The starting design was a 63-residue minibinder directed at a DUF3168 domain-containing protein from Bacteroidaceae. It laid its first helix across the target's β-strands, with its second helix alongside and its N-terminal loop against loops of the target.

Target sequence: MNSTLKVFQFIKETLLGNEAISNKVAQHVFPISVLREVPLPYIIYNPSYTGKDDSKDGIFERSVTIDFYAFSDNMDGAIELISEIEKAFSNIEGTEYFPVSDSETESWSFSEEDKVYGGIITINLKTD

Starting binder sequence: MNQLKFQAELVFYVDFRKAAKEHGVSTKRARKIFQGFVEDNKKEENVDILYKKYLVFKDEVFN

A model of the two together, with the target as the first chain:
Amino acid sequence: MNSTLKVFQFIKETLLGNEAISNKVAQHVFPISVLREVPLPYIIYNPSYTGKDDSKDGIFERSVTIDFYAFSDNMDGAIELISEIEKAFSNIEGTEYFPVSDSETESWSFSEEDKVYGGIITINLKTD
Amino acid sequence: MNQLKFQAELVFYVDFRKAAKEHGVSTKRARKIFQGFVEDNKKEENVDILYKKYLVFKDEVFN
Repeated sequence: MNSTLKVFQFIKETLLGNEAISNKVAQHVFPISVLREVPLPYIIYNPSYTGKDDSKDGIFERSVTIDFYAFSDNMDGAIELISEIEKAFSNIEGTEYFPVSDSETESWSFSEEDKVYGGIITINLKTD
Repeated sequence: MNQLKFQAELVFYVDFRKAAKEHGVSTKRARKIFQGFVEDNKKEENVDILYKKYLVFKDEVFN
């Protein structure tokens, strides 16, 4: 299986398997390549690989950076989703991924009139 | 309200923040510069056009 497909599956399963997240967003989690209009709140994710990914013996170690974009009709909702995402990806025992403790977060107010608020969290993982 | 535009702008911002870090620009300064792009294009509703404008903006800032 393509390692890119593996990480997309892992992200989706981690988000939807977390009750704190799924109770808020239902099934409205999708990758950036499939942007769509869905009811607030929702989560968009975009993984990318960073660091060394080749090895002379065919075994390589990779760093995965995942950008998460949480959208809500209020700022507290966006921040809450970001917090739950951080917790979910800090507690991934038994998977092939290992969290790195250097996550970055920001919040963003898109429109006071439309009541659209966003949060960004970038989570770094390592994988074999 | 255009959800697709807001989604695209946040995606562009994350890309811009990463480029800013590579050029030694702080996140705080990068966000301020990017907010200028958002304000300058607040009336643009076509995401494909906005993306092309973003690429020009990014190039102008870092080159």

Binder Leu10 and Val14 rested on a largely hydrophobic patch around target Tyr69 and Ile120, while Arg17, Lys18 and Lys21 faced acidic target residues nearby. All structures and binding outcomes described here were computed, not measured. Each variant was compared with the parent, the best design up to that point, and its swaps were carried forward only where stated.

The first variant carried V14L in helix 1, where valine had packed against target Asp67, Tyr69 and Ile120. With this swap, the target was predicted to find the binder a looser partner. No reliable pose emerged, and the longer leucine may have been too large for the space over the strands.

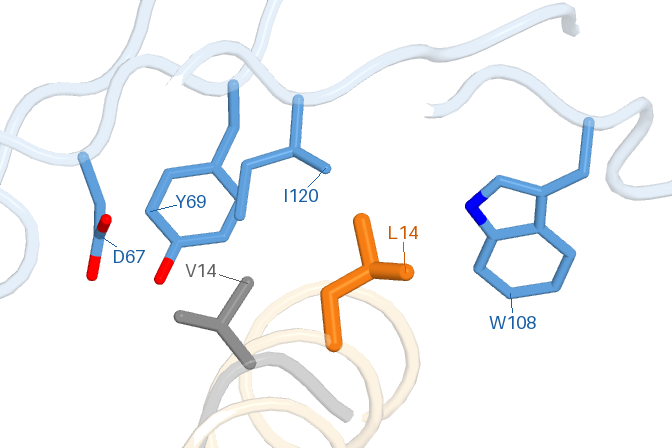
V14L beside target Asp67, Tyr69, Trp108 and Ile120, with the old side chain gray, the new one orange and target residues blue. Only one of the repeated predictions is pictured each time, with dashes for its possible hydrogen bonds; the text follows the consensus of the predictions, so the two can differ.

R17N replaced a helix 1 arginine that formed salt bridges with target Glu104 and Glu106 and a hydrogen bond with Thr122. The computed verdict was greatly reduced binding. The complex could not be modelled with confidence; asparagine probably lacked both the reach and the charge to engage the glutamates.

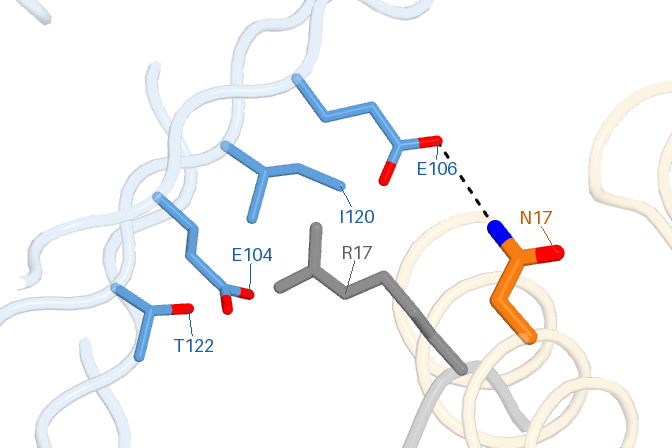
R17N with target Glu104, Glu106, Ile120 and Thr122.

Q7M, V11I and R17I were combined in helix 1. Gln7 had hydrogen-bonded to target Tyr42 and the Arg36 backbone while lying against Leu35, Ile44 and Phe71; binder Val11 had touched target Ile32 and Tyr69, and Arg17 had paired with the glutamates. This binder was predicted to bind more weakly than the parent. Its placement was uncertain, and although lost polar contacts were a plausible cause, no single swap could be blamed.

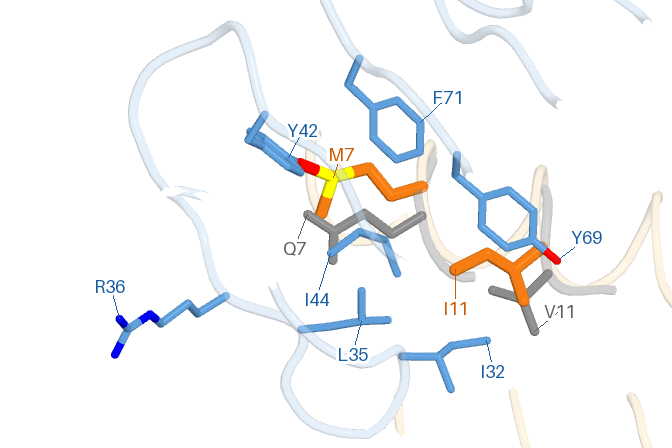
Q7M and V11I among target Ile32, Leu35, Arg36, Tyr42, Ile44, Tyr69 and Phe71.

The next variant joined N2H in the N-terminal loop with F6Q and Q7E in helix 1. Asn2 had grazed target Glu37, Phe6 had rested on target Phe110 and Val116, and Gln7 had occupied the site by target Tyr42. The predicted effect on binding was a large improvement, and this variant became the parent. Gln6 kept the earlier packing and added a hydrogen bond to target Asp114, which His2 only brushed. Glu7 retained the Tyr42 hydrogen bond and the packing on Ile44 and Phe71, while binder Glu9 newly engaged target Trp108. Better polar pairing may have helped, but the credit could not be divided.

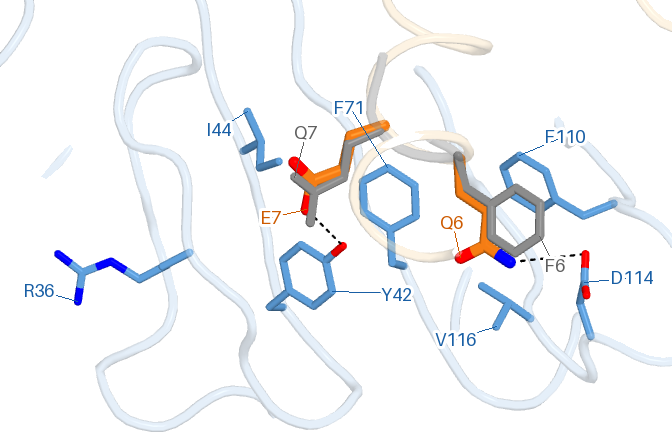
Q7E and F6Q with target Arg36, Tyr42, Ile44, Phe71, Phe110, Asp114 and Val116.

V14L was tried again in this parent, where valine still touched target Asp67, Tyr69 and Ile120. The target was expected to find the variant a far looser partner. Again no dependable pose was obtained, consistent with limited room at this position.

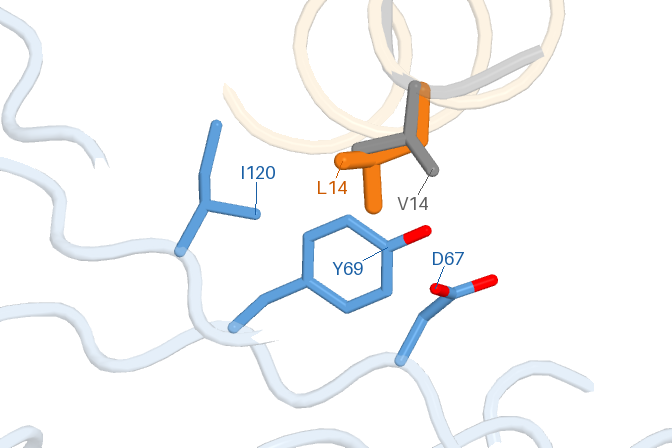
V14L near target Asp67, Tyr69 and Ile120, with the variant laid onto the earlier design's pose.

E7M, Y13R and K18S altered three helix 1 residues: Glu7 at target Tyr42, Tyr13, which hydrogen-bonded to target Glu106 and lay on Trp108 and Ile120, and Lys18, which paired with target Asp67. The modelled verdict was sharply reduced binding. The binder shifted, leaving Met7 against target Arg36 and Tyr42, while Arg13 and Ser18 merely skimmed target Phe110 and Ile120, respectively. Removing several polar anchors together probably unseated the helix.

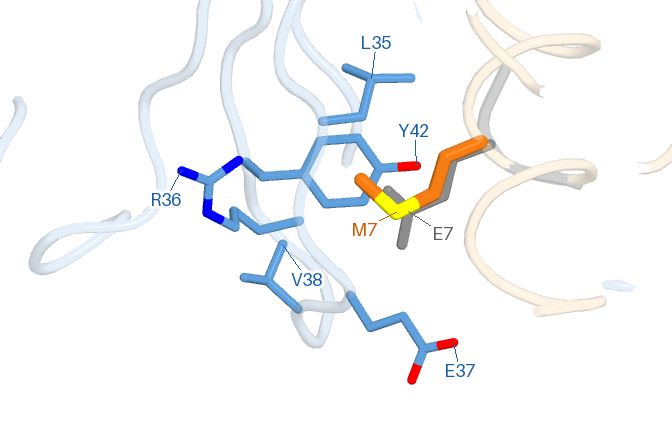
E7M with target Leu35, Arg36, Glu37, Val38 and Tyr42, with the old binder laid onto the new pose.

K18R in helix 1 was paired with T27R in helix 2. Lys18 had formed a salt bridge with target Asp67, and Thr27 had scarcely reached target Glu106. The variant was predicted to bind more strongly than the parent and replaced it. Arg18 preserved the Asp67 pairing, while Arg27 formed salt bridges with target Glu104 and Glu106 and a hydrogen bond to the Thr105 backbone. An added positive charge likely suited this acidic strand, although binder Arg17 lost its bond to target Thr122.

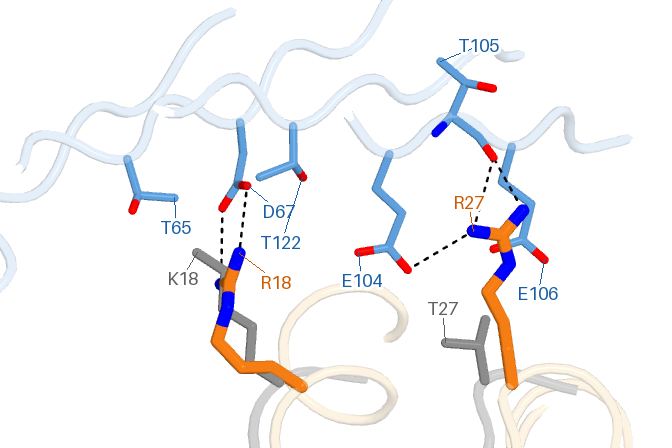
T27R and K18R with target Thr65, Asp67, Glu104, Thr105, Glu106 and Thr122.

Q3L changed a loop glutamine that hydrogen-bonded to the target Val38 backbone and leaned on Tyr42. The computed effect on binding was an improvement, and the swap was kept. Leu3 settled against target Ile32, and binder His2 gained contact with target Leu35, suggesting that nonpolar packing here outweighed the lost hydrogen bond.

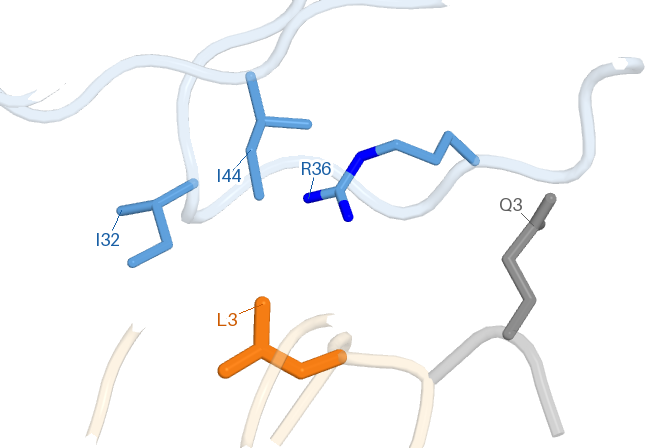
Q3L with target Ile32, Arg36 and Ile44, with the old binder laid onto the new pose.

L10F, V14I and R31K were introduced together. Leu10 had nestled among target Tyr69, Phe71, Trp108, Phe110 and Ile120, with binder Val14 next to it. Arg31 in helix 2 had engaged target Glu106, Trp108 and the Ser107 backbone. With these swaps, the target was predicted to find the binder a much looser partner. No trustworthy pose resulted; crowding by the larger helix 1 side chains was plausible, but the lysine may also have contributed.

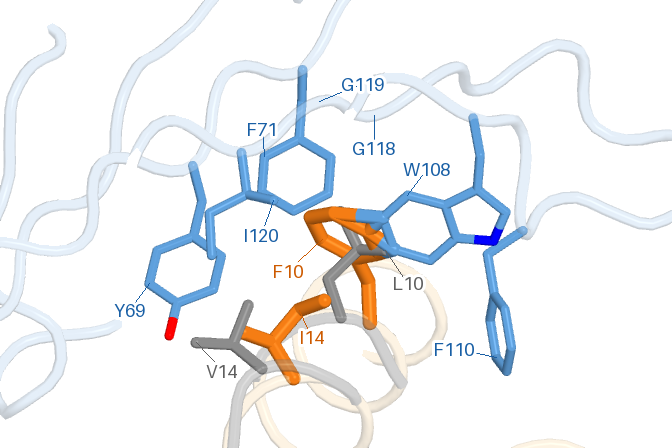
L10F and V14I among target Tyr69, Phe71, Trp108, Phe110 and Ile120.

E7Y replaced the glutamate that, in this parent, formed a salt bridge with target Arg36 in addition to its contacts with Tyr42, Ile44 and Phe71. The predicted verdict was greatly reduced binding. The binder could not be placed reliably, perhaps because the bulky, uncharged ring neither fitted the site nor paired with the arginine.

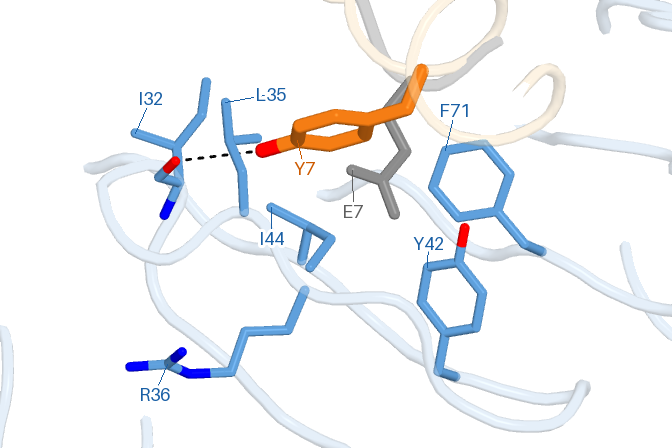
E7Y with target Leu35, Arg36, Tyr42, Ile44 and Phe71.

L10I exchanged the leucine in the target's aromatic cluster for its isomer. This binder was computed to bind far more weakly than the parent. Ile10 touched all the same target residues, and Gly118 too, so the contacts did not explain the loss. Branching close to the backbone may have suited the helix or the pocket poorly.

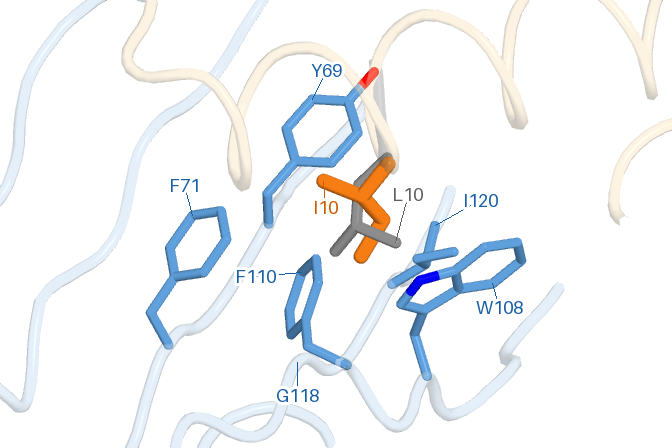
L10I among target Tyr69, Phe71, Trp108, Phe110, Gly118 and Ile120.

L4T altered a loop leucine that by then made only glancing contact with target Tyr42. The predicted effect on binding was an improvement, and the variant became the parent. Thr4 had no persistent target contact, leaving the gain unexplained by the interface; a small polar residue may simply have suited the loop better.

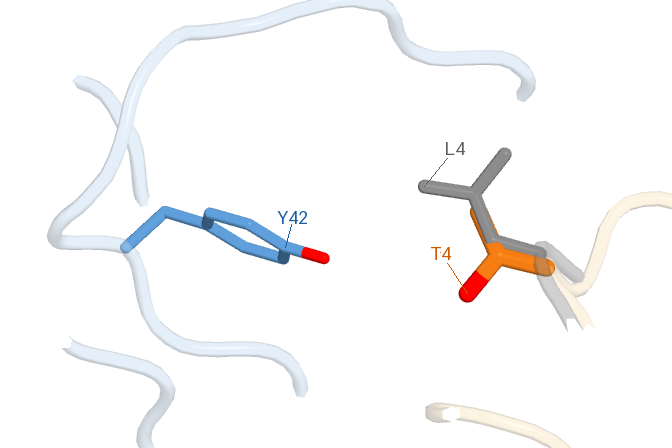
L4T near target Tyr42.

E9I replaced a helix 1 glutamate that hydrogen-bonded to target Trp108 and lay against Trp108 and Phe110. The target was expected to find this binder an essentially unchanged partner. Ile9 kept the packing without the hydrogen bond, and binder Leu10 gained contact with target Gly118, so the bond appeared dispensable.

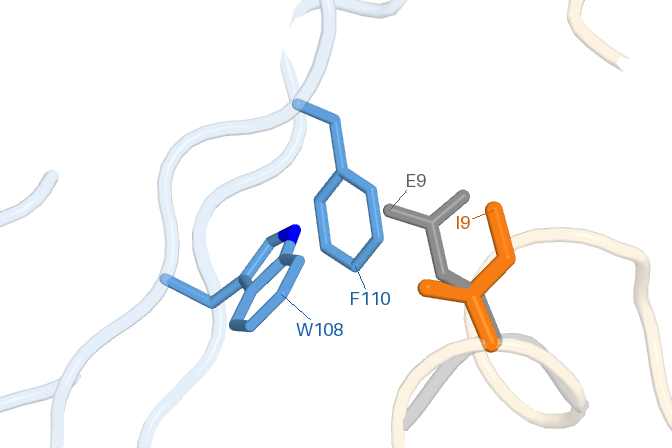
E9I beside target Trp108 and Phe110.

E9Q changed the same glutamate, beside target Trp108 and Phe110, to its amide. The computed verdict was roughly unchanged binding. Gln9 preserved both hydrogen bond and packing, implying that charge mattered little here. Binder Arg17 lost its bond to target Thr122 without evident cost.

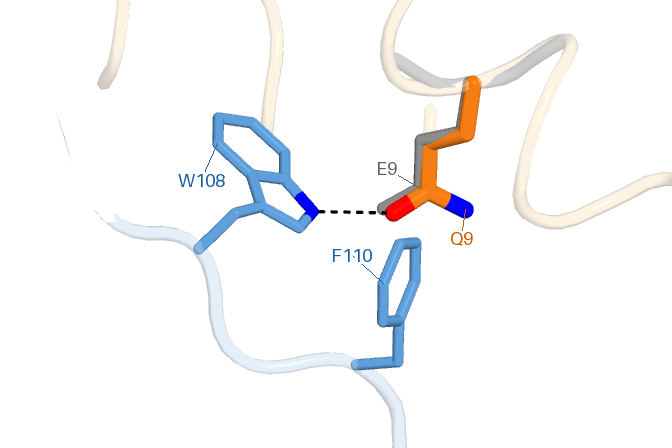
E9Q beside target Trp108 and Phe110.

R18K restored lysine where arginine had paired with target Asp67. The variant was predicted to bind about as strongly as the parent. Lysine kept the salt bridge, suggesting that either cation served and that the earlier gain from K18R with T27R came mainly from Arg27.

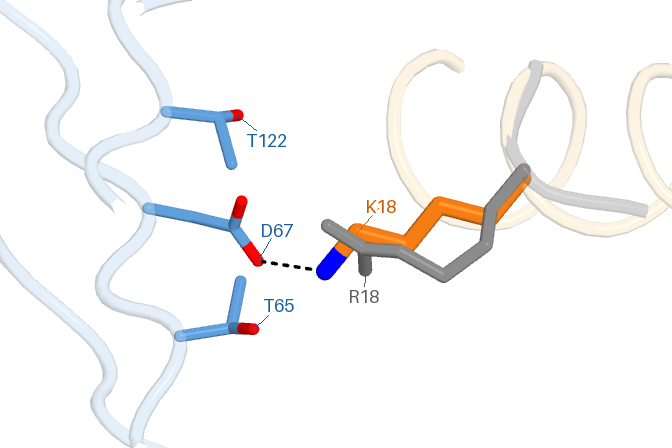
R18K with target Thr65, Asp67 and Thr122.

E7N replaced the glutamate that engaged target Arg36, Tyr42, Ile44 and Phe71. The modelled effect on binding was a large reduction. Asn7 still hydrogen-bonded to Tyr42 and touched Ile44 and Phe71, but lost the salt bridge and the packing on Tyr42. The site probably needed glutamate's length, its charge, or both.

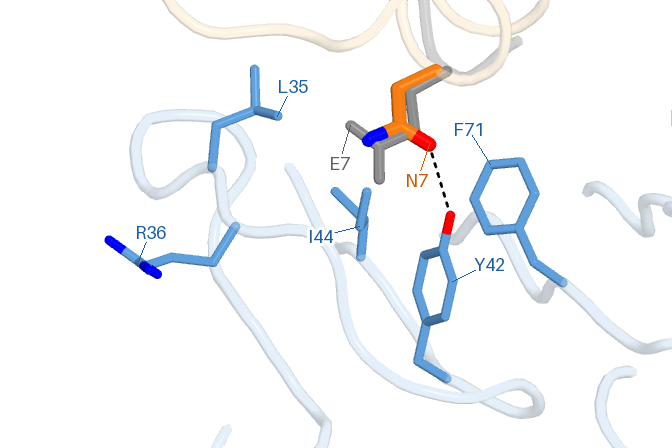
E7N with target Leu35, Arg36, Tyr42, Ile44 and Phe71.

E9I, V11A and R18M were combined in helix 1, where Glu9 had contacted target Trp108 and Phe110, Val11 target Tyr69, and Arg18 target Asp67. The target was predicted to find this binder a far looser partner. No convincing pose was found. Since E9I alone had been neutral, suspicion fell on reduced packing at position 11, the missing charge at position 18, or both.

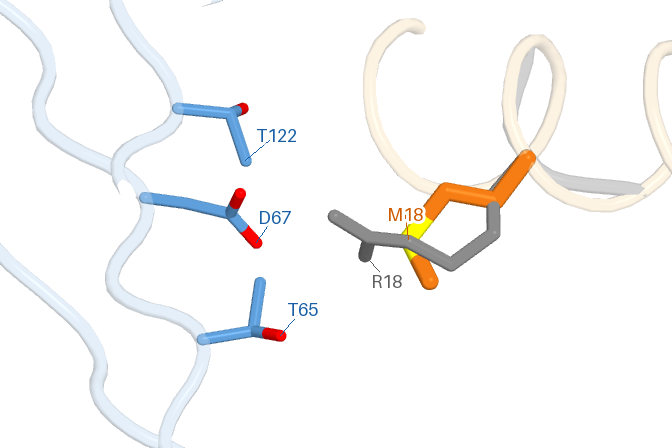
R18M near target Thr65, Asp67 and Thr122, with the variant laid onto the earlier design's pose.

H2N in the loop was paired with Q35E in helix 2. His2 had rested on target Leu35, and binder Gln35 on target Trp108. The predicted verdict was approximately unchanged binding. Asn2 kept the Leu35 contact and formed hydrogen bonds with target Ser33 and Arg36, whereas Glu35 all but left Trp108 and binder Arg27 lost its salt bridge with target Glu106. These changes may have offset one another, or each mattered little.

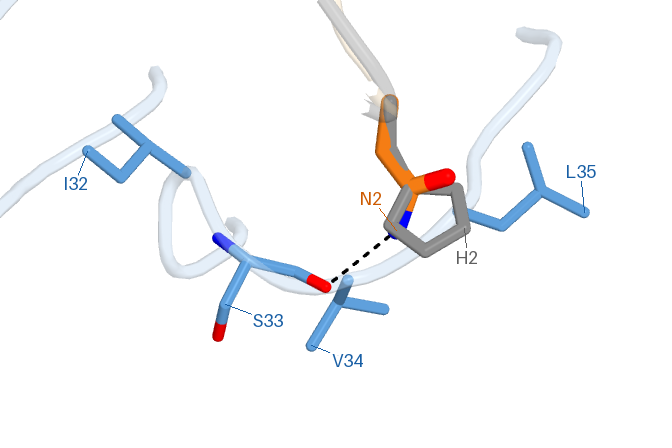
H2N with target Ile32, Ser33, Val34 and Leu35.

The best design overall was the L4T variant, carrying N2H, Q3L, L4T, F6Q, Q7E, K18R and T27R. Its interface was modelled with confidence, and it was predicted to bind far better than the starting design.

Final binder sequence: MHLTKQEAELVFYVDFRRAAKEHGVSRKRARKIFQGFVEDNKKEENVDILYKKYLVFKDEVFN

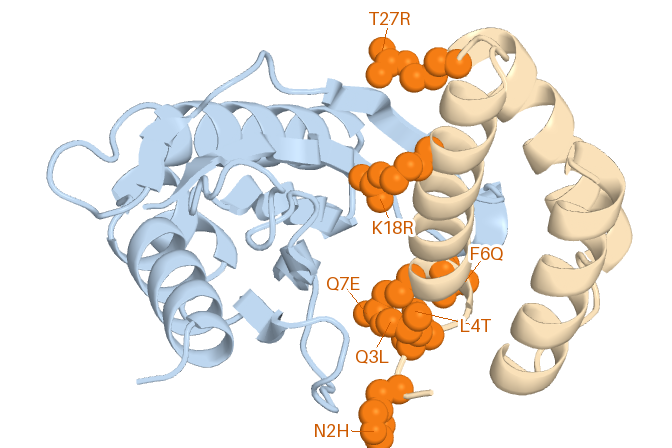
The final complex, with the target pale blue, the binder pale orange and side chains that differ from the start as orange spheres.

The predictions favored a closely fitted hydrophobic center, with binder Leu10 in the target's aromatic cluster and Val14 over target Tyr69 and Ile120. Even isoleucine at 10 or leucine at 14 was disfavored. Binder Val11 and Tyr13 flanked this center and were changed only in combinations that fared worse. Position 7 did best with glutamate, able to reach target Arg36 and Tyr42, and poorly with asparagine or tyrosine.

Along the target's acidic side, the predictions favored long, positively charged side chains: arginine at binder positions 17 and 27 facing Glu104 and Glu106, supported by binder Lys21 and Arg31, and either lysine or arginine at 18 facing target Asp67. Position 9 was permissive, and the loop did better with leucine at 3 and threonine at 4, although neither held a target contact in the final model. The changes to avoid were those that enlarged or reshaped the central side chains, or shortened and neutralized the charged anchors around them.